Editing a minibinder against dCTP deaminase

The target is dCTP deaminase from a Euryarchaeota archaeon.

Target sequence: MILGRRAVLELIESGDIRIDPFDSSALGPASYDVALGCKFRIFDRFEEFIDIRDDSFDPAVYGEVVDTGGGPIEILPGQLVLGITRERITLSNRVMGWISGRSRFARVGLLVHVSSNLIQPGVSNHQILEIVNLSPRPIRLWPGARIAQVVFEEVRGAEEGGADRRYFYQDSP

Starting binder sequence: SELDELLDEAERLVREPGRGISRDAIYDAYRKILAVSSRRNAVEVHRALQIFKFTGNEERFYRTIDEVRRR

Here is the predicted structure of the unmutated complex.
Amino acid sequence: MILGRRAVLELIESGDIRIDPFDSSALGPASYDVALGCKFRIFDRFEEFIDIRDDSFDPAVYGEVVDTGGGPIEILPGQLVLGITRERITLSNRVMGWISGRSRFARVGLLVHVSSNLIQPGVSNHQILEIVNLSPRPIRLWPGARIAQVVFEEVRGAEEGGADRRYFYQDSP
Amino acid sequence: SELDELLDEAERLVREPGRGISRDAIYDAYRKILAVSSRRNAVEVHRALQIFKFTGNEERFYRTIDEVRRR
Repeated sequence: MILGRRAVLELIESGDIRIDPFDSSALGPASYDVALGCKFRIFDRFEEFIDIRDDSFDPAVYGEVVDTGGGPIEILPGQLVLGITRERITLSNRVMGWISGRSRFARVGLLVHVSSNLIQPGVSNHQILEIVNLSPRPIRLWPGARIAQVVFEEVRGAEEGGADRRYFYQDSP
Repeated sequence: SELDELLDEAERLVREPGRGISRDAIYDAYRKILAVSSRRNAVEVHRALQIFKFTGNEERFYRTIDEVRRR
């Protein structure tokens, strides 16, 4: 069952949802707009092809992380970069989330996708964003822009003794 | 060649003390290279300058420039 504004606020008070930092103006009727952070991965390795064999694949080897320090990043037509959310989202085993881009920005060719839009119960991490510019123009993208959104859902049949949140830690794109 | 001259200009942006590379200079380098060379070369130089702007990693920048020159 999707959690509305009031239910999300109650679960924040109970500690089942933590959004750090939290901005109440970003909480809508059924979703929370998450902000873009300052760190990005720029893909600059120019191998003939990318070789994907199994789950040991590590996309980090194809690019370098930069920190813009709050300044914008410019994304060329056709360029993929990784970003990360400003917020750390911490969920108890009773709550999960779905994350997606926002149509407002997709309409100018800024595609924001999370390769898995499932935020597992029991995590405490930032979300990595796959950001693509499909417009014919460079896009200037500022940290703090709320380019993605999260819908929270209650997990029916949640299990006790869920995974240690430290094993789901993610601070860099 | 025209490409070599533009690559030399990009290297000068990296070497100039006390200024930091402007976003306009990075985009300008991209446009100039695109006009005389491949899109691949222009994109690679743009990415190298952008990474350098935020990291200061000279070694990574010069590696990319050397690869472009060898093509």

All structures and binding effects here are computed rather than measured.

The first mutant is Arg23Gln, in binder helix 2. Arg23 hydrogen-bonds to the backbone of target Pro72 and lies against Pro72 and Glu74. Placed in the starting design, the edit is predicted to favor binding. Gln23 keeps the hydrogen bond, while binder Asp24 gains a salt bridge to target Arg140, and binder Tyr27 and His46 gain contacts with Glu74. Removing a positive charge near Arg140 may help these neighbors settle. This mutant becomes the parent, the design that receives further edits.

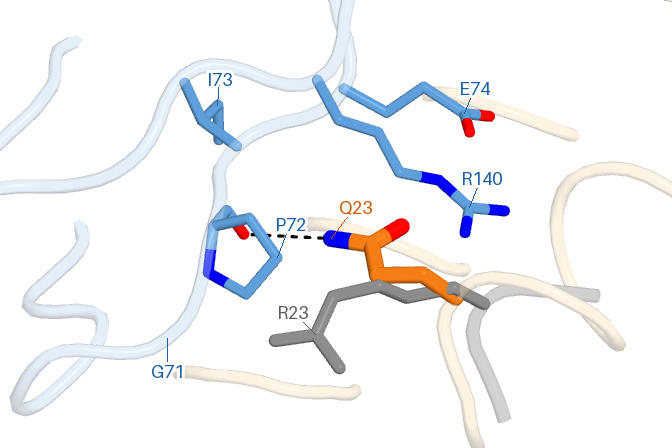
Arg23Gln near target Pro72, Glu74 and Arg140, with the old side chain in gray, the new one in orange and target residues in blue. Here and below, any dashes link polar atoms that lie close in one sampled model; some don't hold up in repeat predictions, and the text doesn't count them.

In helix 3, His46Asp replaces a ring that hydrogen-bonds to target Glu74 and rests on Glu74 and Leu76. The mutant is predicted to underperform the parent by a wide margin, and no reliable bound structure emerges. Aspartate probably cannot reproduce histidine's fit, since it lacks both the ring and the hydrogen-bond donor and brings a negative charge toward Glu74.

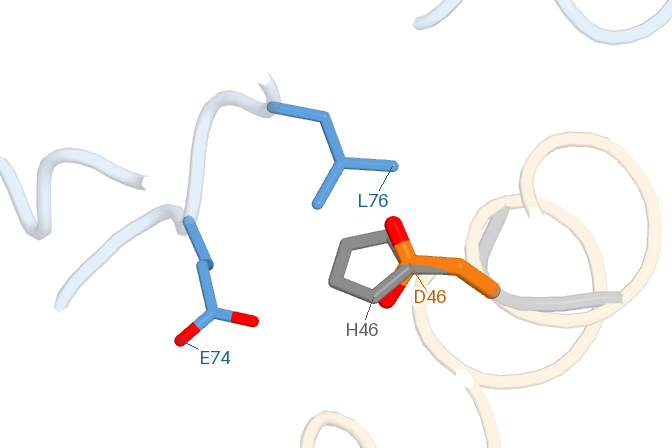
His46Asp laid onto the parent's pose, beside target Glu74 and Leu76.

Glu44Tyr changes a helix 3 residue that has no consistent target contact in the parent. The variant is expected to leave the binder far less able to bind, and its placement on the target is uncertain. The contacts do not explain this, so their absence is no guarantee that a position is free to change.

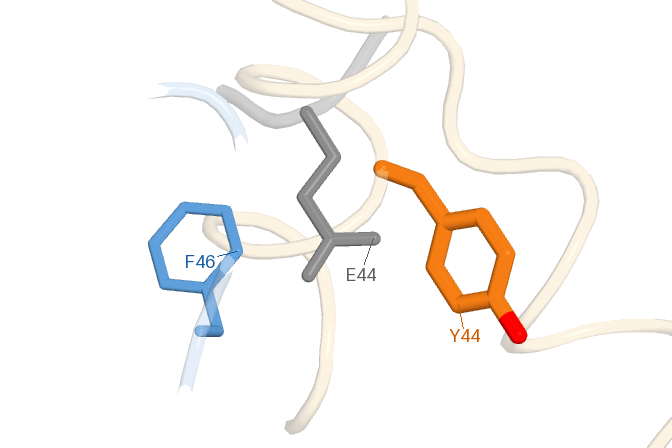
Glu44Tyr laid onto the parent's pose, near target Phe46.

Arg60Asp reverses a charge in helix 4, where the arginine forms salt bridges with target Asp44 and Glu64. With the parent as the baseline, predicted affinity stays about level, and the edit is not kept. Asp60 only grazes target Arg45. The lost bridges apparently contribute little overall, as is common for charge pairs exposed to water.

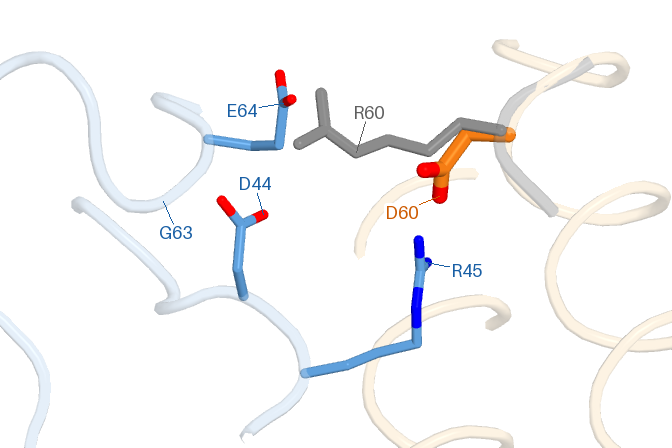
Arg60Asp with target Asp44, Arg45 and Glu64.

Gln50Asn shortens a helix 3 side chain that nestles against target Ile42, Ile73 and Glu74 and hydrogen-bonds to the Glu74 backbone. According to the prediction, this variant binds much worse than the parent. Asn50 just brushes Ile42, and binder Gln23 and Ile51 also lose contacts. The amide is the same, so the likely problem is reach: one methylene shorter, it misses the target strand.

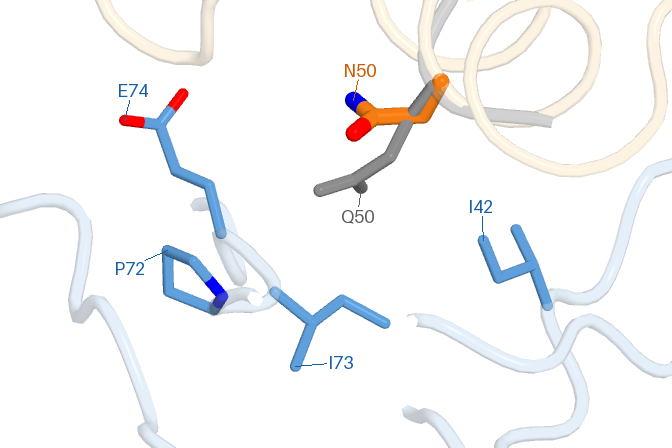
Gln50Asn with target Ile42, Ile73 and Glu74.

Arg40Glu flips the charge of a helix 3 residue with no lasting hold on the target in the parent. The predicted call is little or no effect on binding. Glu40 leans on target Arg45, while binder Gln50 loses contact with target Ile73. Either charge seems acceptable here, and the parent stays.

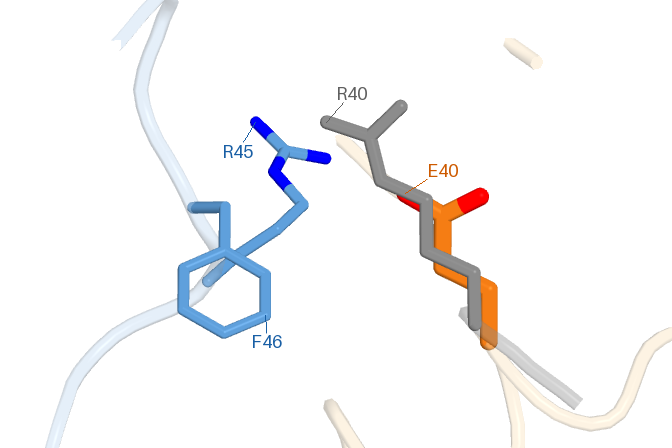
Arg40Glu near target Arg45 and Phe46.

Phe54Tyr adds a hydroxyl to a helix 3 ring that sits on target Val66 and Thr68. In the computed complex, the edit seems favorable to binding. Tyr54 retains that packing, reaches Gly71 and hydrogen-bonds to the Pro72 backbone. Binder Gln23 gives up its own bond to Pro72 and lies against target Glu74 and Arg140. The gain probably comes from adding a polar anchor without sacrificing the ring. This mutant is the new parent.

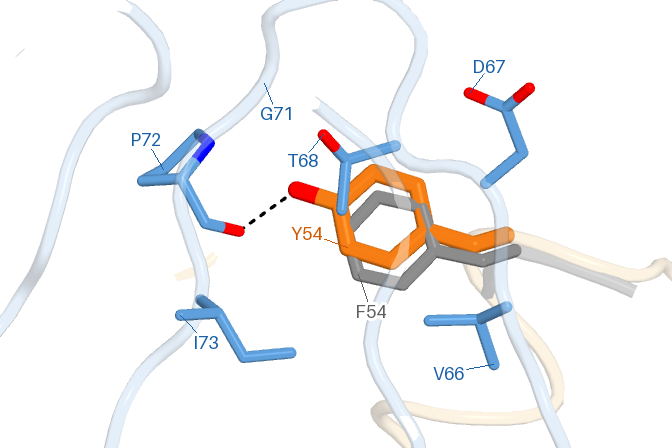
Phe54Tyr with target Val66, Thr68, Gly71 and Pro72.

Tyr54Ala cuts the same side chain to a methyl group, where tyrosine spans target Val66, Thr68, Gly71 and Pro72. Carrying this edit, the binder is predicted to fall far short of the parent. Ala54 touches only Val66, which suggests that this site needs a side chain long enough to cover the strand and reach the adjoining loop.

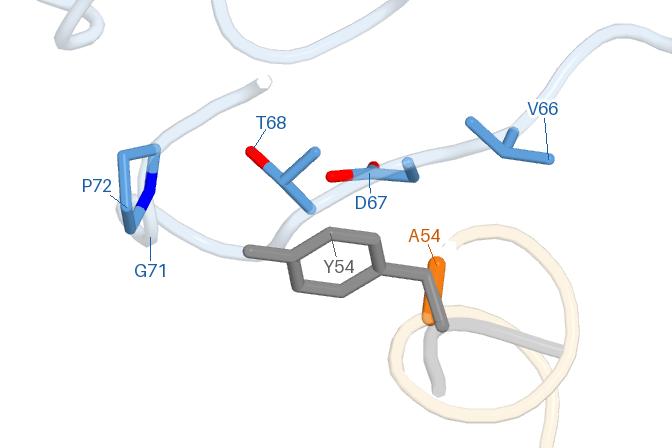
Tyr54Ala with target Val66, Thr68, Gly71 and Pro72.

Next along helix 3 is Thr55Asn, at a residue that contacts target Val66. The variant is expected to be about as able to bind as the parent, and is not carried forward. Asn55 stays on Val66 and adds a hydrogen bond to target Glu64. That bond may merely replace one with water, for no net gain.

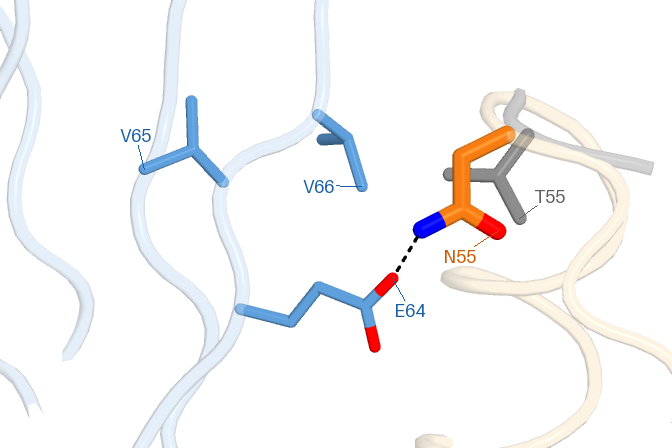
Thr55Asn beside target Glu64 and Val66.

Tyr30Ile swaps a helix 2 ring lying on target Leu76 for a branched aliphatic side chain. Relative to the parent, it sharply lowers predicted affinity, and the binder finds no dependable position on the target. Hydrophobicity alone appears insufficient, perhaps because isoleucine lacks tyrosine's length and flat face.

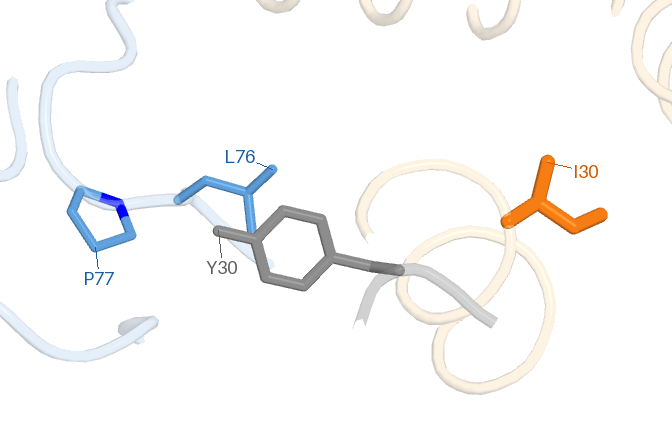
Tyr30Ile laid onto the parent's pose, near target Leu76 and Pro77.

Ile51Lys puts a charge in helix 3 where isoleucine fits among target Ile42, Asp44, Glu64 and Val66. The prediction has this variant binding worse than the parent. Lys51 makes salt bridges with Asp44 and Glu64 and still touches Ile42, but loses Val66. The bridges probably do not repay the lost nonpolar packing and the cost of drawing a charge out of water.

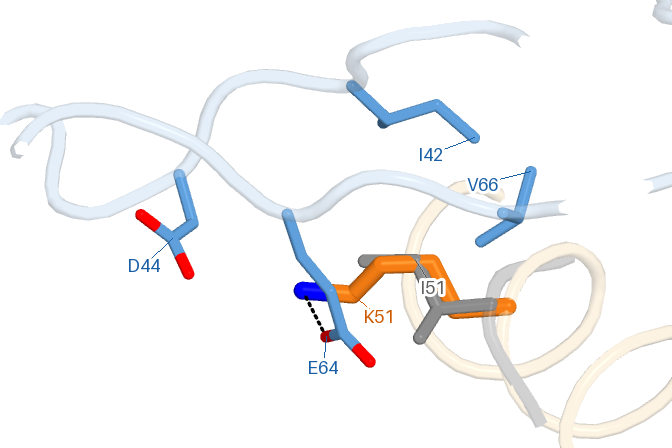
Ile51Lys among target Ile42, Asp44, Glu64 and Val66.

His46Trp enlarges the binder ring that bonds to target Glu74 and rests on Leu76. The predicted verdict is greatly reduced binding, with no trustworthy bound arrangement. Tryptophan has a ring and a donor but may be too bulky. Together with the aspartate result, this points to a need for histidine's particular size and bonding geometry.

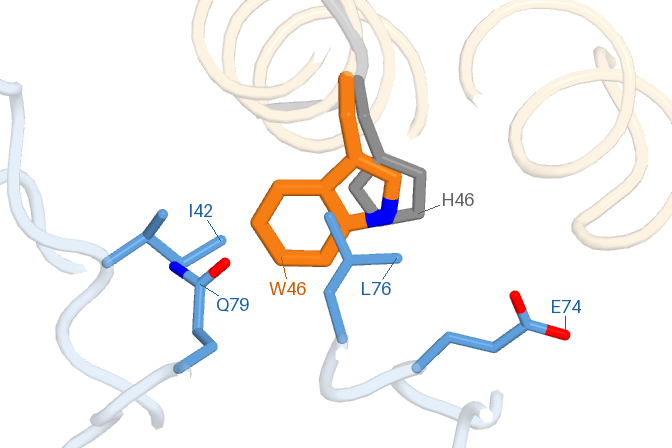
His46Trp with target Ile42, Glu74, Leu76 and Gln79.

Back in helix 2, Tyr27Trp alters a residue that lies against target Glu74 and Pro138. Placed in the parent, it appears unfavorable to predicted binding. Trp27 keeps Pro138 but loses Glu74, and binder His46 stops packing against Glu74 too. Tyrosine's shape seems better suited to touching both target residues at once.

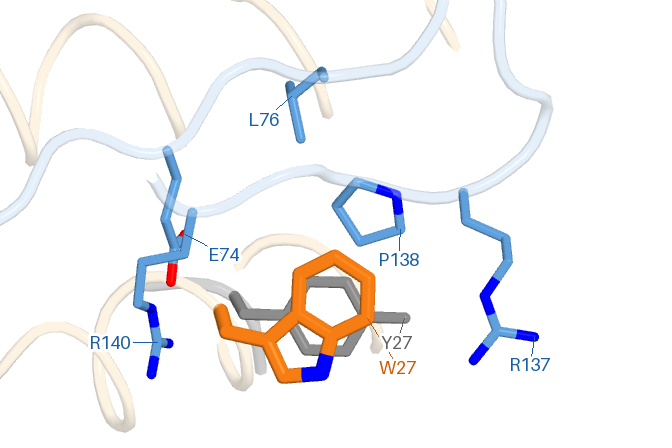
Tyr27Trp with target Glu74, Pro138 and Arg140.

Tyr27Glu instead replaces that ring between target Glu74 and Pro138 with an acid. This mutant is computed to underperform the parent. Glu27 forms a salt bridge with target Arg140, but loses Pro138 and sits close to the like-charged Glu74. Repulsion may add to the cost, though both edits here share the loss of half of tyrosine's footing.

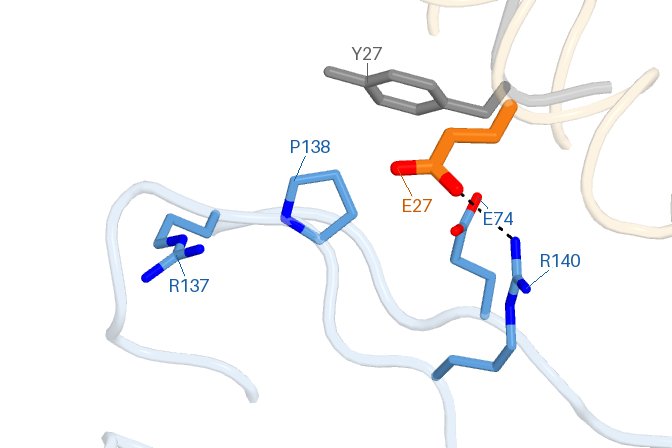
Tyr27Glu with target Glu74, Pro138 and Arg140.

Tyr54Leu tries an aliphatic side chain where tyrosine covers target Val66, Thr68 and Gly71 and bonds to Pro72. It is expected to leave the binder much less able to bind. Leu54 keeps Val66 and Thr68 but misses the other two, and binder Gln50, Ile51 and Thr55 each lose some packing. Phenylalanine also lacks the hydroxyl, so the ring itself may help seat this stretch of helix 3.

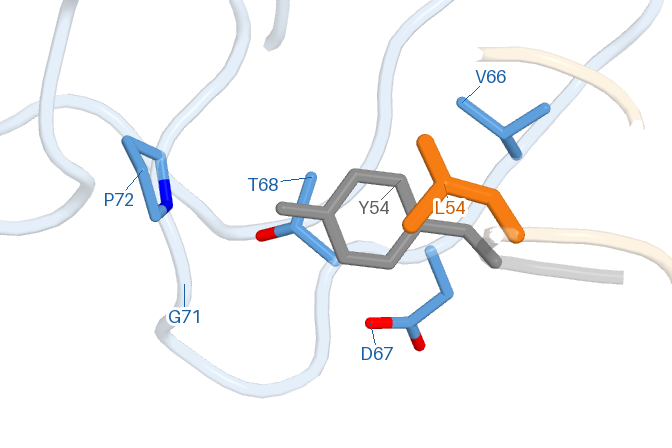
Tyr54Leu with target Val66, Thr68, Gly71 and Pro72.

Arg39His edits a helix 3 residue that makes no persistent target contact in the parent. Against that baseline, predicted affinity drops. His39 makes none either, while binder Arg47 loses touch with target Phe46. Arg39 does bond to the target Pro77 backbone in the starting design, but the present contacts give no clear explanation.

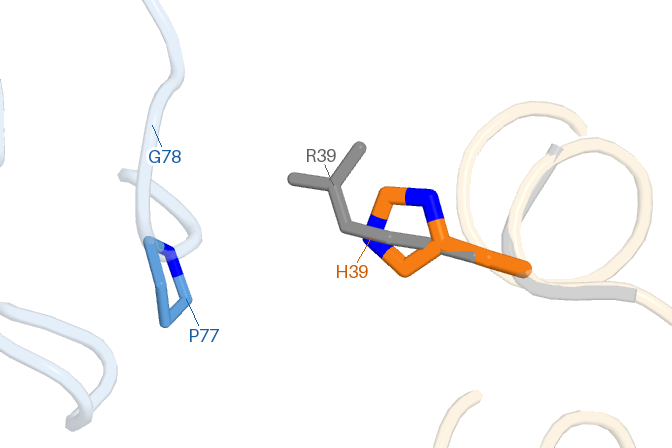
Arg39His near target Pro77 and Gly78.

Arg47Ala trims a long helix 3 side chain that lies on target Ile42 and Phe46 and hydrogen-bonds to the Phe43 backbone. According to the prediction, the variant binds better than the parent. Ala47 touches target Asp44, binder Arg40 and Val43 now meet Phe46, and binder Tyr27 reaches target Leu76. A small residue that favors helices may let the surrounding surfaces fit more closely. This mutant becomes the parent.

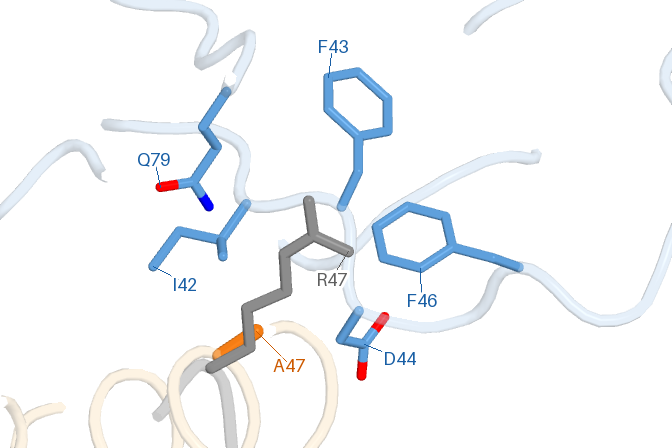
Arg47Ala with target Ile42, Phe43, Asp44 and Phe46.

Glu44Gln removes the charge from a binder residue that, in this parent, rests on target Phe46 and hydrogen-bonds to its backbone. The predicted call is a large loss of binding, and the complex cannot be modelled with confidence. Since both bulky tyrosine and similarly sized glutamine fare poorly here, the carboxylate itself probably matters.

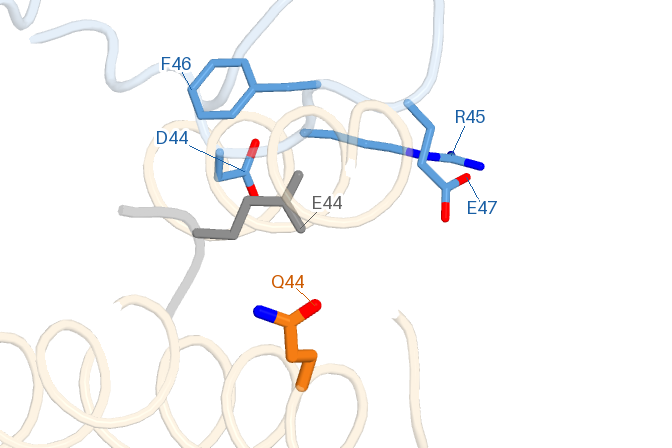
Glu44Gln laid onto the parent's pose, near target Arg45 and Phe46.

The best design overall is Arg23Gln/Arg47Ala/Phe54Tyr. It is predicted to bind far better than the starting design, with a confidently modelled interface.

Final binder sequence: SELDELLDEAERLVREPGRGISQDAIYDAYRKILAVSSRRNAVEVHAALQIFKYTGNEERFYRTIDEVRRR

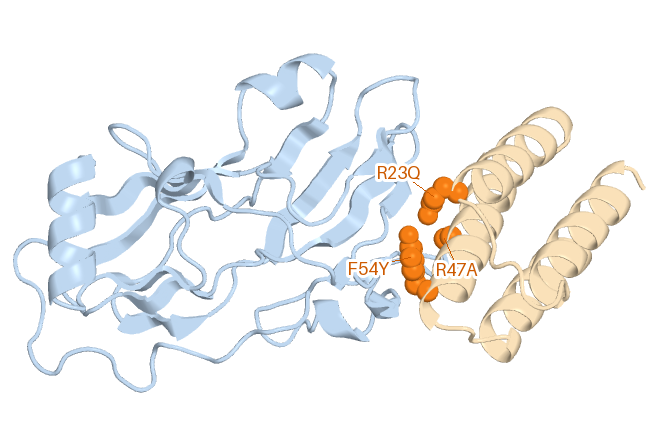
The whole final complex, with the target in pale blue, the binder in pale orange and the side chains that differ from the start as orange spheres.

For this target, the predictions favor a binder whose helix 3 fits closely against the strands bearing target Ile42, Val66 and Glu74. On the binder, they favor histidine at 46 for target Glu74 and Leu76, glutamine at 50 to reach the Glu74 backbone, nonpolar isoleucine at 51, and tyrosine at 54 to cover Val66 and bond to Pro72. Alanine is preferred to arginine at 47, while glutamate at 44 and arginine at 39 are worth keeping. In helix 2, they favor neutral glutamine at 23 and tyrosines at 27 and 30, facing target Glu74, Leu76 and Pro138.

Binder positions 40, 55 and 60 look tolerant of the edits tried. Elsewhere, the predictions argue against shortening side chains that reach the target backbone at 50 and 54, enlarging or replacing the well-fitted rings at 27, 30 and 46, and trading packing for salt bridges.